# Fitting a three-helix minibinder to a BlaI/MecI/CopY family regulator

A phenylalanine on one of the target's helices lies among aromatic side chains from the starting binder, in a hydrophobic patch bordered by polar residues. The target is a BlaI/MecI/CopY family transcriptional regulator from unclassified bacteria, and the binder is a 72-residue miniprotein. All structures and binding effects here are computed, not measured.

Target sequence: MGNFMDISKAEQEVMEKLWDQEDSIKQAQLLALFEADGKEWKRQTLNTFLSRLEEKGLVERKNRMVKAVYTREEYNYRQMKAAIDHMYEGRLSKFMAAFVKKNTINESEAKEVIRILEDS

Starting binder: SPKKKIKKLKKFRSKVEKLFSGFKSPEGKFFFKMLTNLIDFMIHAIRKGNLPLYKDAASLLEEVLREFAKAQ

Structure prediction before any mutation:
Amino acid sequence: MGNFMDISKAEQEVMEKLWDQEDSIKQAQLLALFEADGKEWKRQTLNTFLSRLEEKGLVERKNRMVKAVYTREEYNYRQMKAAIDHMYEGRLSKFMAAFVKKNTINESEAKEVIRILEDS
Amino acid sequence: SPKKKIKKLKKFRSKVEKLFSGFKSPEGKFFFKMLTNLIDFMIHAIRKGNLPLYKDAASLLEEVLREFAKAQ
């Protein structure tokens, strides 16, 4: 099991539906969306996923309404930042060395990316 | 202006896709995700008017690109 942001495939599907909403949604309506997609989830099954997501701090529930705590972009950023923190215990430089060693990068393409950084 | 910043970021995102979307190694795929996720979050922060979040993501993007430049 990963950190508090590590979620199952089913939990990811729930989050995707919540991120498609502009605001909170009734749990019954959320279940109906999954039924419309062809899922055969019972109410108890969805409630289990929502409880796990709530425990992880990704979902909040109030008065049978459900919403994502973070937007899709905020979640993706948090996951990427956590992965960077876990992947290279020494520094980002160790990752870059491995990346460059395993991938052929055209020198012209590399300079183009670096030039964009300098131009800003 | 926020719209000019978003336009610049979208152009940069397109360049990143052109240059880095085709790598097959795990490191190459993660580098691509690093860049695109940071750019997308920066655009999100501009749209929400959240300057501190924008600056945090921009600082991390700059660090990622500096380390890439050093590894070249």

Each step mutates the template, meaning the best binder so far, and is compared with it.

## Step 1

With p.Leu19Phe + p.Glu67Val, the modelled interface deteriorates sharply. In the template, binder Leu19 on helix 1 rests against target Glu109, and Glu67 on helix 3 against target Leu92 and Ser93. The variant cannot be placed reliably, so it is unclear whether the bulky ring or the lost carboxylate matters more. The template stays.

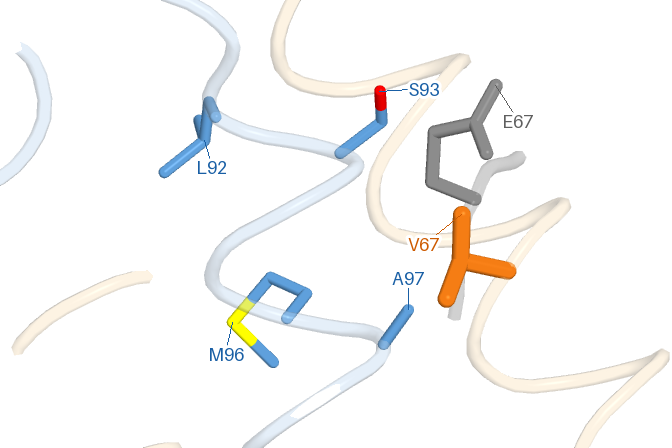
Binder p.Glu67Val near target Leu92, Ser93 and Met96, with the old side chain gray, the new one orange and target residues blue. Here and below, any dashes link polar atoms that lie close in one sampled model; the text goes by what most predictions agree on, which may be fewer bonds.

## Step 2

The pair p.Lys15Arg + p.Leu65Ile leaves predicted affinity essentially unchanged. Arg15 keeps the salt bridge to target Glu112 but lets go of Ile116. Ile65 retains target Leu117 and adds Val113 and Ile116. Loss and gain may offset each other, and neither mutation is kept.

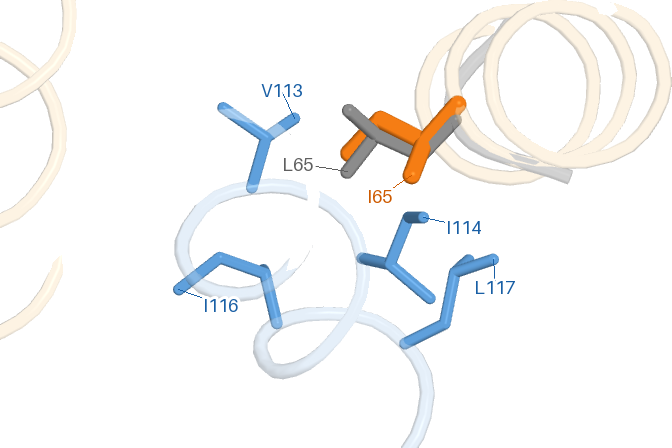
Binder p.Leu65Ile beside target Val113, Ile116 and Leu117.

## Step 3

Introducing p.Phe41Tyr + p.Phe68Arg is expected to reduce affinity greatly. Binder Phe41 on helix 2 lies against target Glu73, Glu74 and Tyr77, while Phe68 sits among target Met96, Phe99, Ile105, Ala110 and Val113. Forcing a charge into that nonpolar pocket is the likelier problem, although no dependable binding geometry emerges to show it. Both phenylalanines stay.

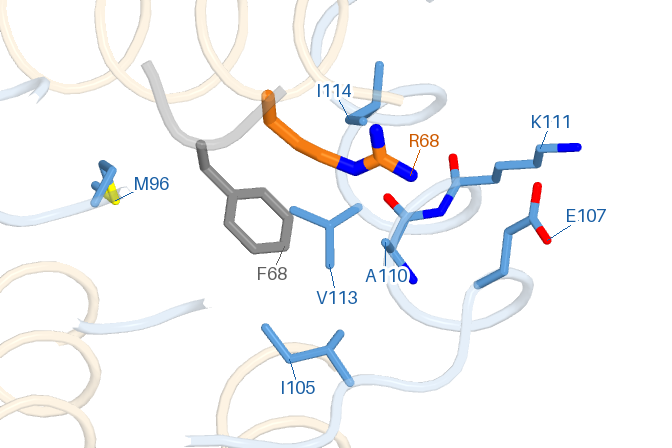
Binder p.Phe68Arg, laid onto the earlier design's pose, among target Met96, Ile105, Ala110 and Val113.

## Step 4

The variant p.Lys48Arg + p.Ala71Arg performs on a par with the template in silico. Either residue at 48 only grazes target Glu74. Arg71 preserves alanine's contacts with target Met96 and Val100 and hydrogen-bonds to the Ser93 backbone, without evident benefit. The template is retained.

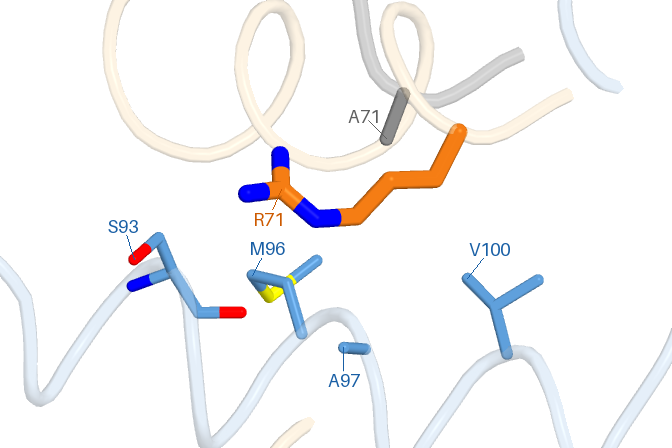
Binder p.Ala71Arg near target Ser93, Met96 and Val100.

## Step 5

A binder carrying p.Gly28Ser + p.Val64Ile is predicted to bind much more weakly. Binder Gly28 lies just within reach of target Phe99 and Asn103, and Val64 meets target Leu92. Both mutations add volume, so crowding is plausible, but the variant's position is too uncertain to confirm it. Both are dropped.

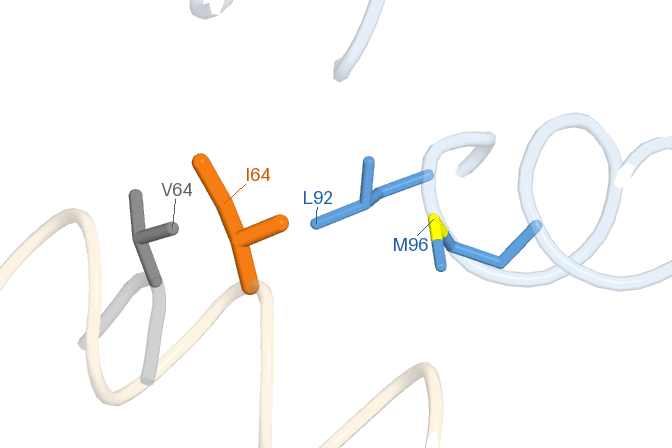
Binder p.Val64Ile beside target Leu92 and Met96.

## Step 6

After p.Phe12Leu + p.Gln72Leu, predicted affinity increases. Phe12 contacted target Ile116, whereas Leu12 also reaches Val113, perhaps because a flexible aliphatic chain fits this ridge more closely. The binder's terminal residue shifts from target Ala110 to Lys111. Elsewhere, binder Leu61 meets target Leu117 and Glu67 hydrogen-bonds to Ser93, while binder Phe20 and Ala69 loosen their contacts. The pair shares the credit and enters the template.

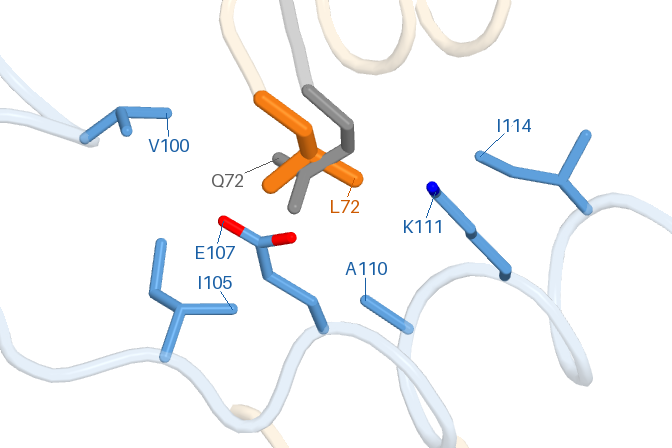
Binder p.Gln72Leu near target Glu107, Ala110 and Lys111.

## Step 7

The combination p.Phe20Leu + p.Ala57Ser underperforms in silico. Binder Phe20 brushes target Phe99, Ala110 and Val113, but the smaller leucine makes no lasting contact. Ser57, like alanine, rests on target Tyr77, though its hydroxyl may suit the ring less well. Binder Leu12 also loses target Val113. The template stands.

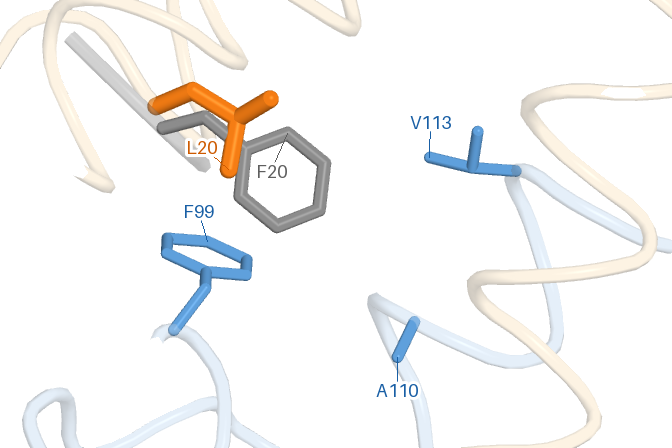
Binder p.Phe20Leu facing target Phe99, Ala110 and Val113.

## Step 8

Predicted affinity decreases with p.Phe41His + p.Ala69Val. His41 keeps target Glu74 and Tyr77 and trades packing against Glu73 for a hydrogen bond to its backbone. Val69 makes firmer contact with target Ile114, while the bond from binder Glu67 to target Ser93 disappears. The new contacts may not repay that loss and the smaller, more polar ring, and the pair is discarded.

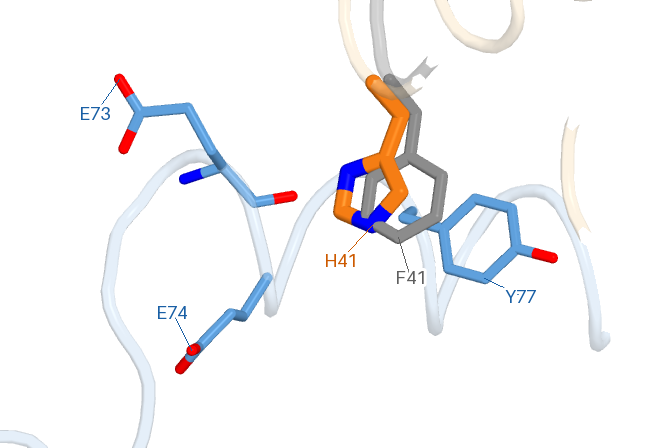
Binder p.Phe41His beside target Glu73, Glu74 and Tyr77.

## Step 9

The mutations p.Leu19Ile + p.Phe31Trp are expected to reduce affinity severely. Binder Phe31 nests against target Phe95, Met96 and Phe99, where an indole may be too large. Isoleucine also changes the shape presented to target Glu109. With no credible arrangement of the complex, the effects cannot be separated. Neither mutation is adopted.

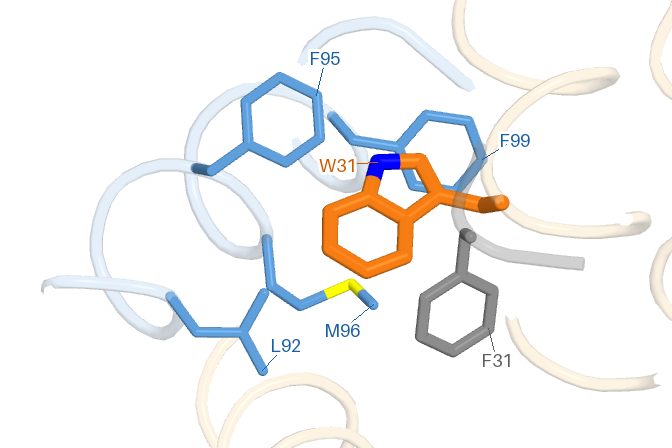
Binder p.Phe31Trp among target Phe95, Met96 and Phe99.

## Step 10

With p.Leu19Val + p.Asp56Glu, the modelled interface improves. Val19 keeps target Glu109 and adds Val113, which binder Phe20 also regains. Asp56 hardly reached target Tyr77, but glutamate, a methylene longer, lies against it and forms a hydrogen bond. These gains apparently outweigh the loss of binder Lys15's salt bridge to target Glu112 and Glu67's bond to Ser93. This variant becomes the template.

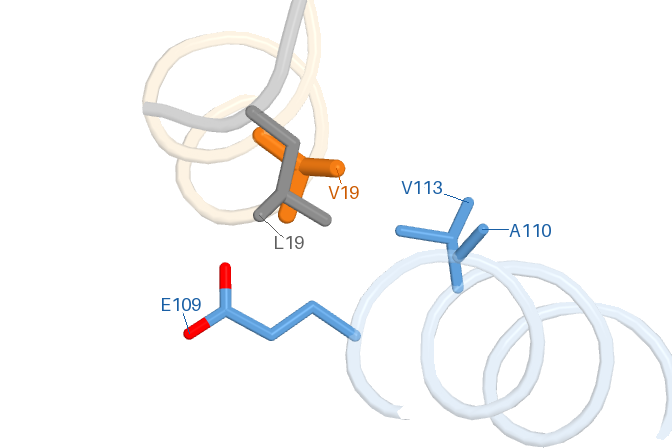
Binder p.Leu19Val beside target Glu109, Ala110 and Val113.

## Step 11

The variant p.His44Lys + p.Leu72Tyr is predicted to bind far more weakly. Lys44 loses histidine's hydrogen bond to target Thr71 and its contact with Glu74, so a positive charge does not guarantee a salt bridge beside these glutamates. Tyr72 leaves target Lys111 for Glu107 and Ala110, and binder Met34 loses target Phe95. Either mutation could be responsible, and the template is unchanged.

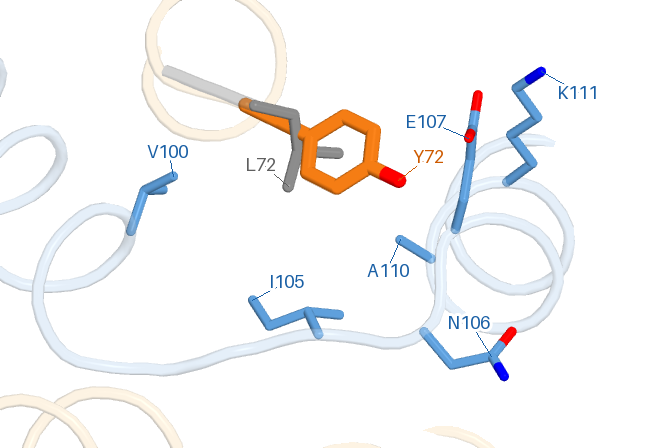
Binder p.Leu72Tyr near target Glu107, Ala110 and Lys111.

## Step 12

Combining p.Ser25Asp + p.Leu72Asp is expected to reduce affinity. In the binder's loop, Asp25 preserves serine's hydrogen bond to target Asn103. Asp72 gives up target Lys111 and approaches Glu107, suggesting charge repulsion, while binder Phe68 loses target Ile114. The pair is set aside.

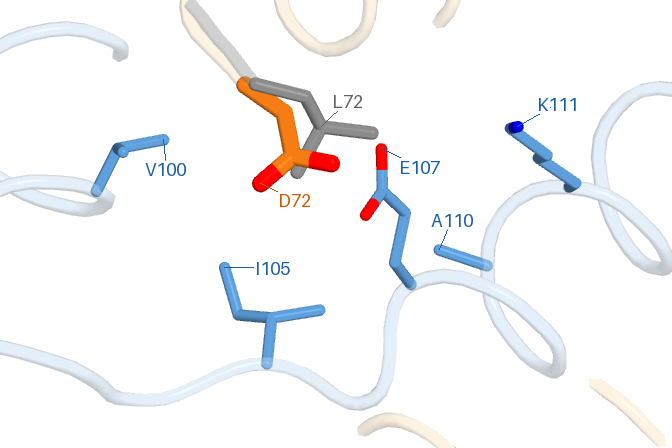
Binder p.Leu72Asp near target Glu107 and Lys111.

## Step 13

Predicted affinity holds roughly steady with p.Leu12Val + p.Val19His. Both binder positions lose target Val113, although Val12 keeps Ile116 and Leu117. His19 hydrogen-bonds to target Glu109, and binder Lys15 recovers its salt bridge to Glu112. Polar gains seem to balance lost packing, and the template remains.

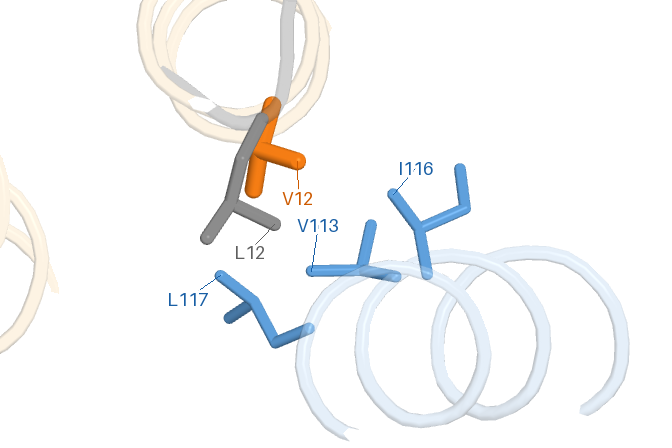
Binder p.Leu12Val beside target Val113, Ile116 and Leu117.

## Step 14

The modelled interface deteriorates markedly with p.Lys15Arg + p.Leu72Phe. Lys15 lay along target Glu112, Val113 and Ile116, whereas arginine only skims the first two. Phe72 moves from target Lys111 to Ile105 and Ala110. Arg15 was tolerated in step 2, which casts suspicion on the terminal ring, but the template and partner mutation differed then. Neither is carried forward.

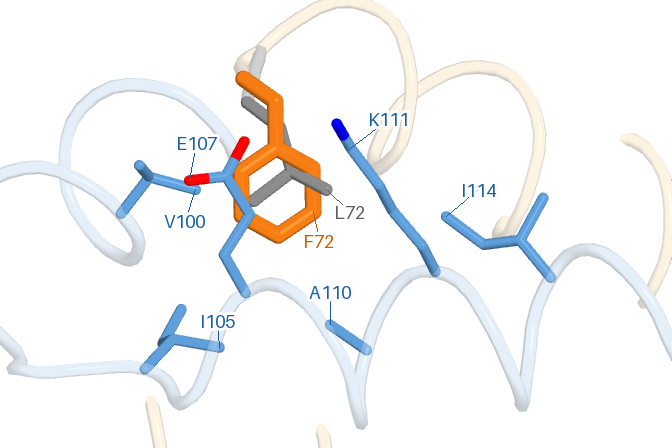
Binder p.Leu72Phe near target Ile105, Ala110 and Lys111.

## Step 15

For p.Phe31Lys + p.Glu67Pro, predicted affinity decreases steeply. Lysine brings a charge to the hydrophobic surface of target Phe95, Met96 and Phe99, and proline may distort binder helix 3 beside target Leu92. Either could explain why the variant finds no convincing position on the target. The template is kept.

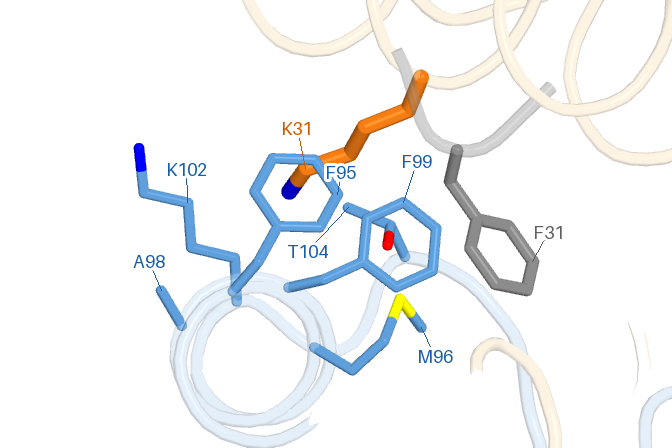
Binder p.Phe31Lys among target Phe95, Met96 and Phe99.

## Step 16

The pair p.Glu56Arg + p.Ala71Pro underperforms heavily in silico. Arg56 forms a salt bridge with target Glu74 and still touches Tyr77, but loses the hydrogen bond to it. Pro71 abandons target Met96 and Val100, possibly by disturbing the end of helix 3. Binder Ser25 also loses its bond to target Asn103, hinting at a wider shift. Both mutations are discarded.

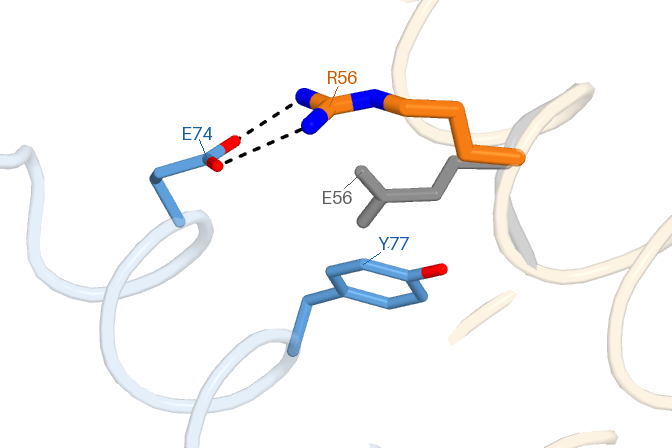
Binder p.Glu56Arg near target Glu74 and Tyr77, with the old binder laid onto the new pose.

## Step 17

Introducing p.Asn37Val + p.His44Glu is expected to enhance affinity. Asn37 only skirted target Asn76 and Met80, whereas nonpolar valine settles against both and against Tyr77. Glu44 keeps the hydrogen bond to target Thr71 but sits near the like charges of Glu73 and Glu74. Elsewhere, binder Lys8 bonds to the backbone of target Asp119, Lys15 forms a salt bridge with Glu109, and Lys33 meets Met80. These gains may offset the repulsion, and both mutations join the template.

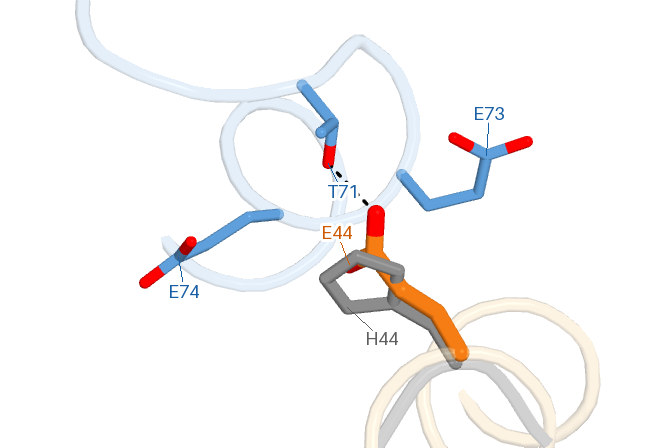
Binder p.His44Glu near target Thr71, Glu73 and Glu74.

## Step 18

With p.Glu44Asp + p.Ala57Asp, the binder is predicted to bind much more weakly. Asp44, probably too short to reach target Thr71, makes no persistent contact. Asp57 places a carboxylate against target Tyr77, and neighboring binder Glu56 loses both Tyr77 and Lys81. The template is retained.

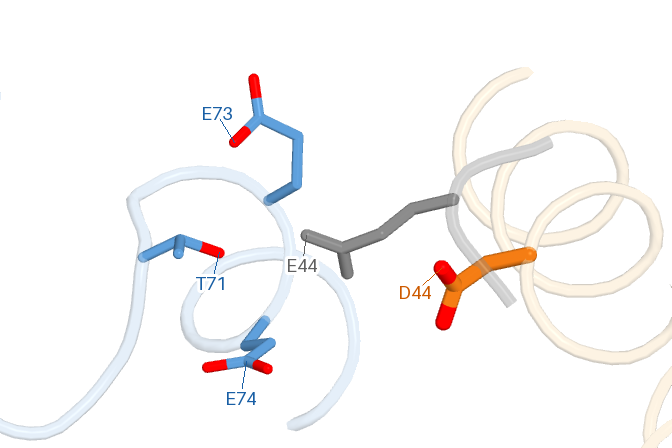
Binder p.Glu44Asp facing target Thr71, Glu73 and Glu74.

## What the target asks of a binder

The best design comes from step 17 and far outperforms the start in silico, with a confidently modelled interface. It carries p.Phe12Leu + p.Leu19Val + p.Asn37Val + p.His44Glu + p.Asp56Glu + p.Gln72Leu.

Final binder: SPKKKIKKLKKLRSKVEKVFSGFKSPEGKFFFKMLTVLIDFMIEAIRKGNLPLYKEAASLLEEVLREFAKAL

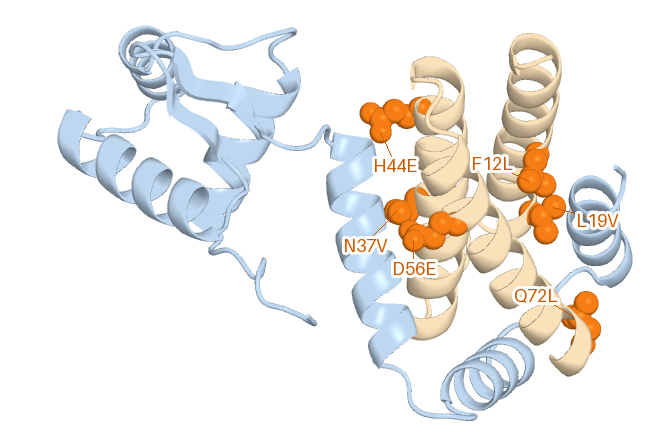
The final complex, with the target pale blue, the binder pale orange and side chains that differ from the start as orange spheres.

Because mutations came in pairs, preferences at single positions are inferences. The predictions favor a phenylalanine core at binder positions 20, 23, 31 and 68, gathered around target Phe99 and its hydrophobic neighbors. They also favor aliphatic Leu12 and Val19 along the helix bearing target Val113, and Val37, Phe41 and a small Ala57 around target Tyr77.

At the rim, the favored polar residues are those that reach a partner: binder Glu44 to target Thr71, Glu56 to Tyr77, Ser25 to Asn103, Glu27 to Lys102 and Lys15 to Glu109. Leucine is the preferred terminal residue, though it lacks a firm contact in the final model.

The predictions argue against charges at binder positions 31 and 68, extra bulk at 28, 31 or 64, polar residues at 57, proline in helix 3, and an aromatic or acidic residue at 72. A new hydrogen bond or salt bridge is not expected to help reliably when it comes at the cost of existing packing.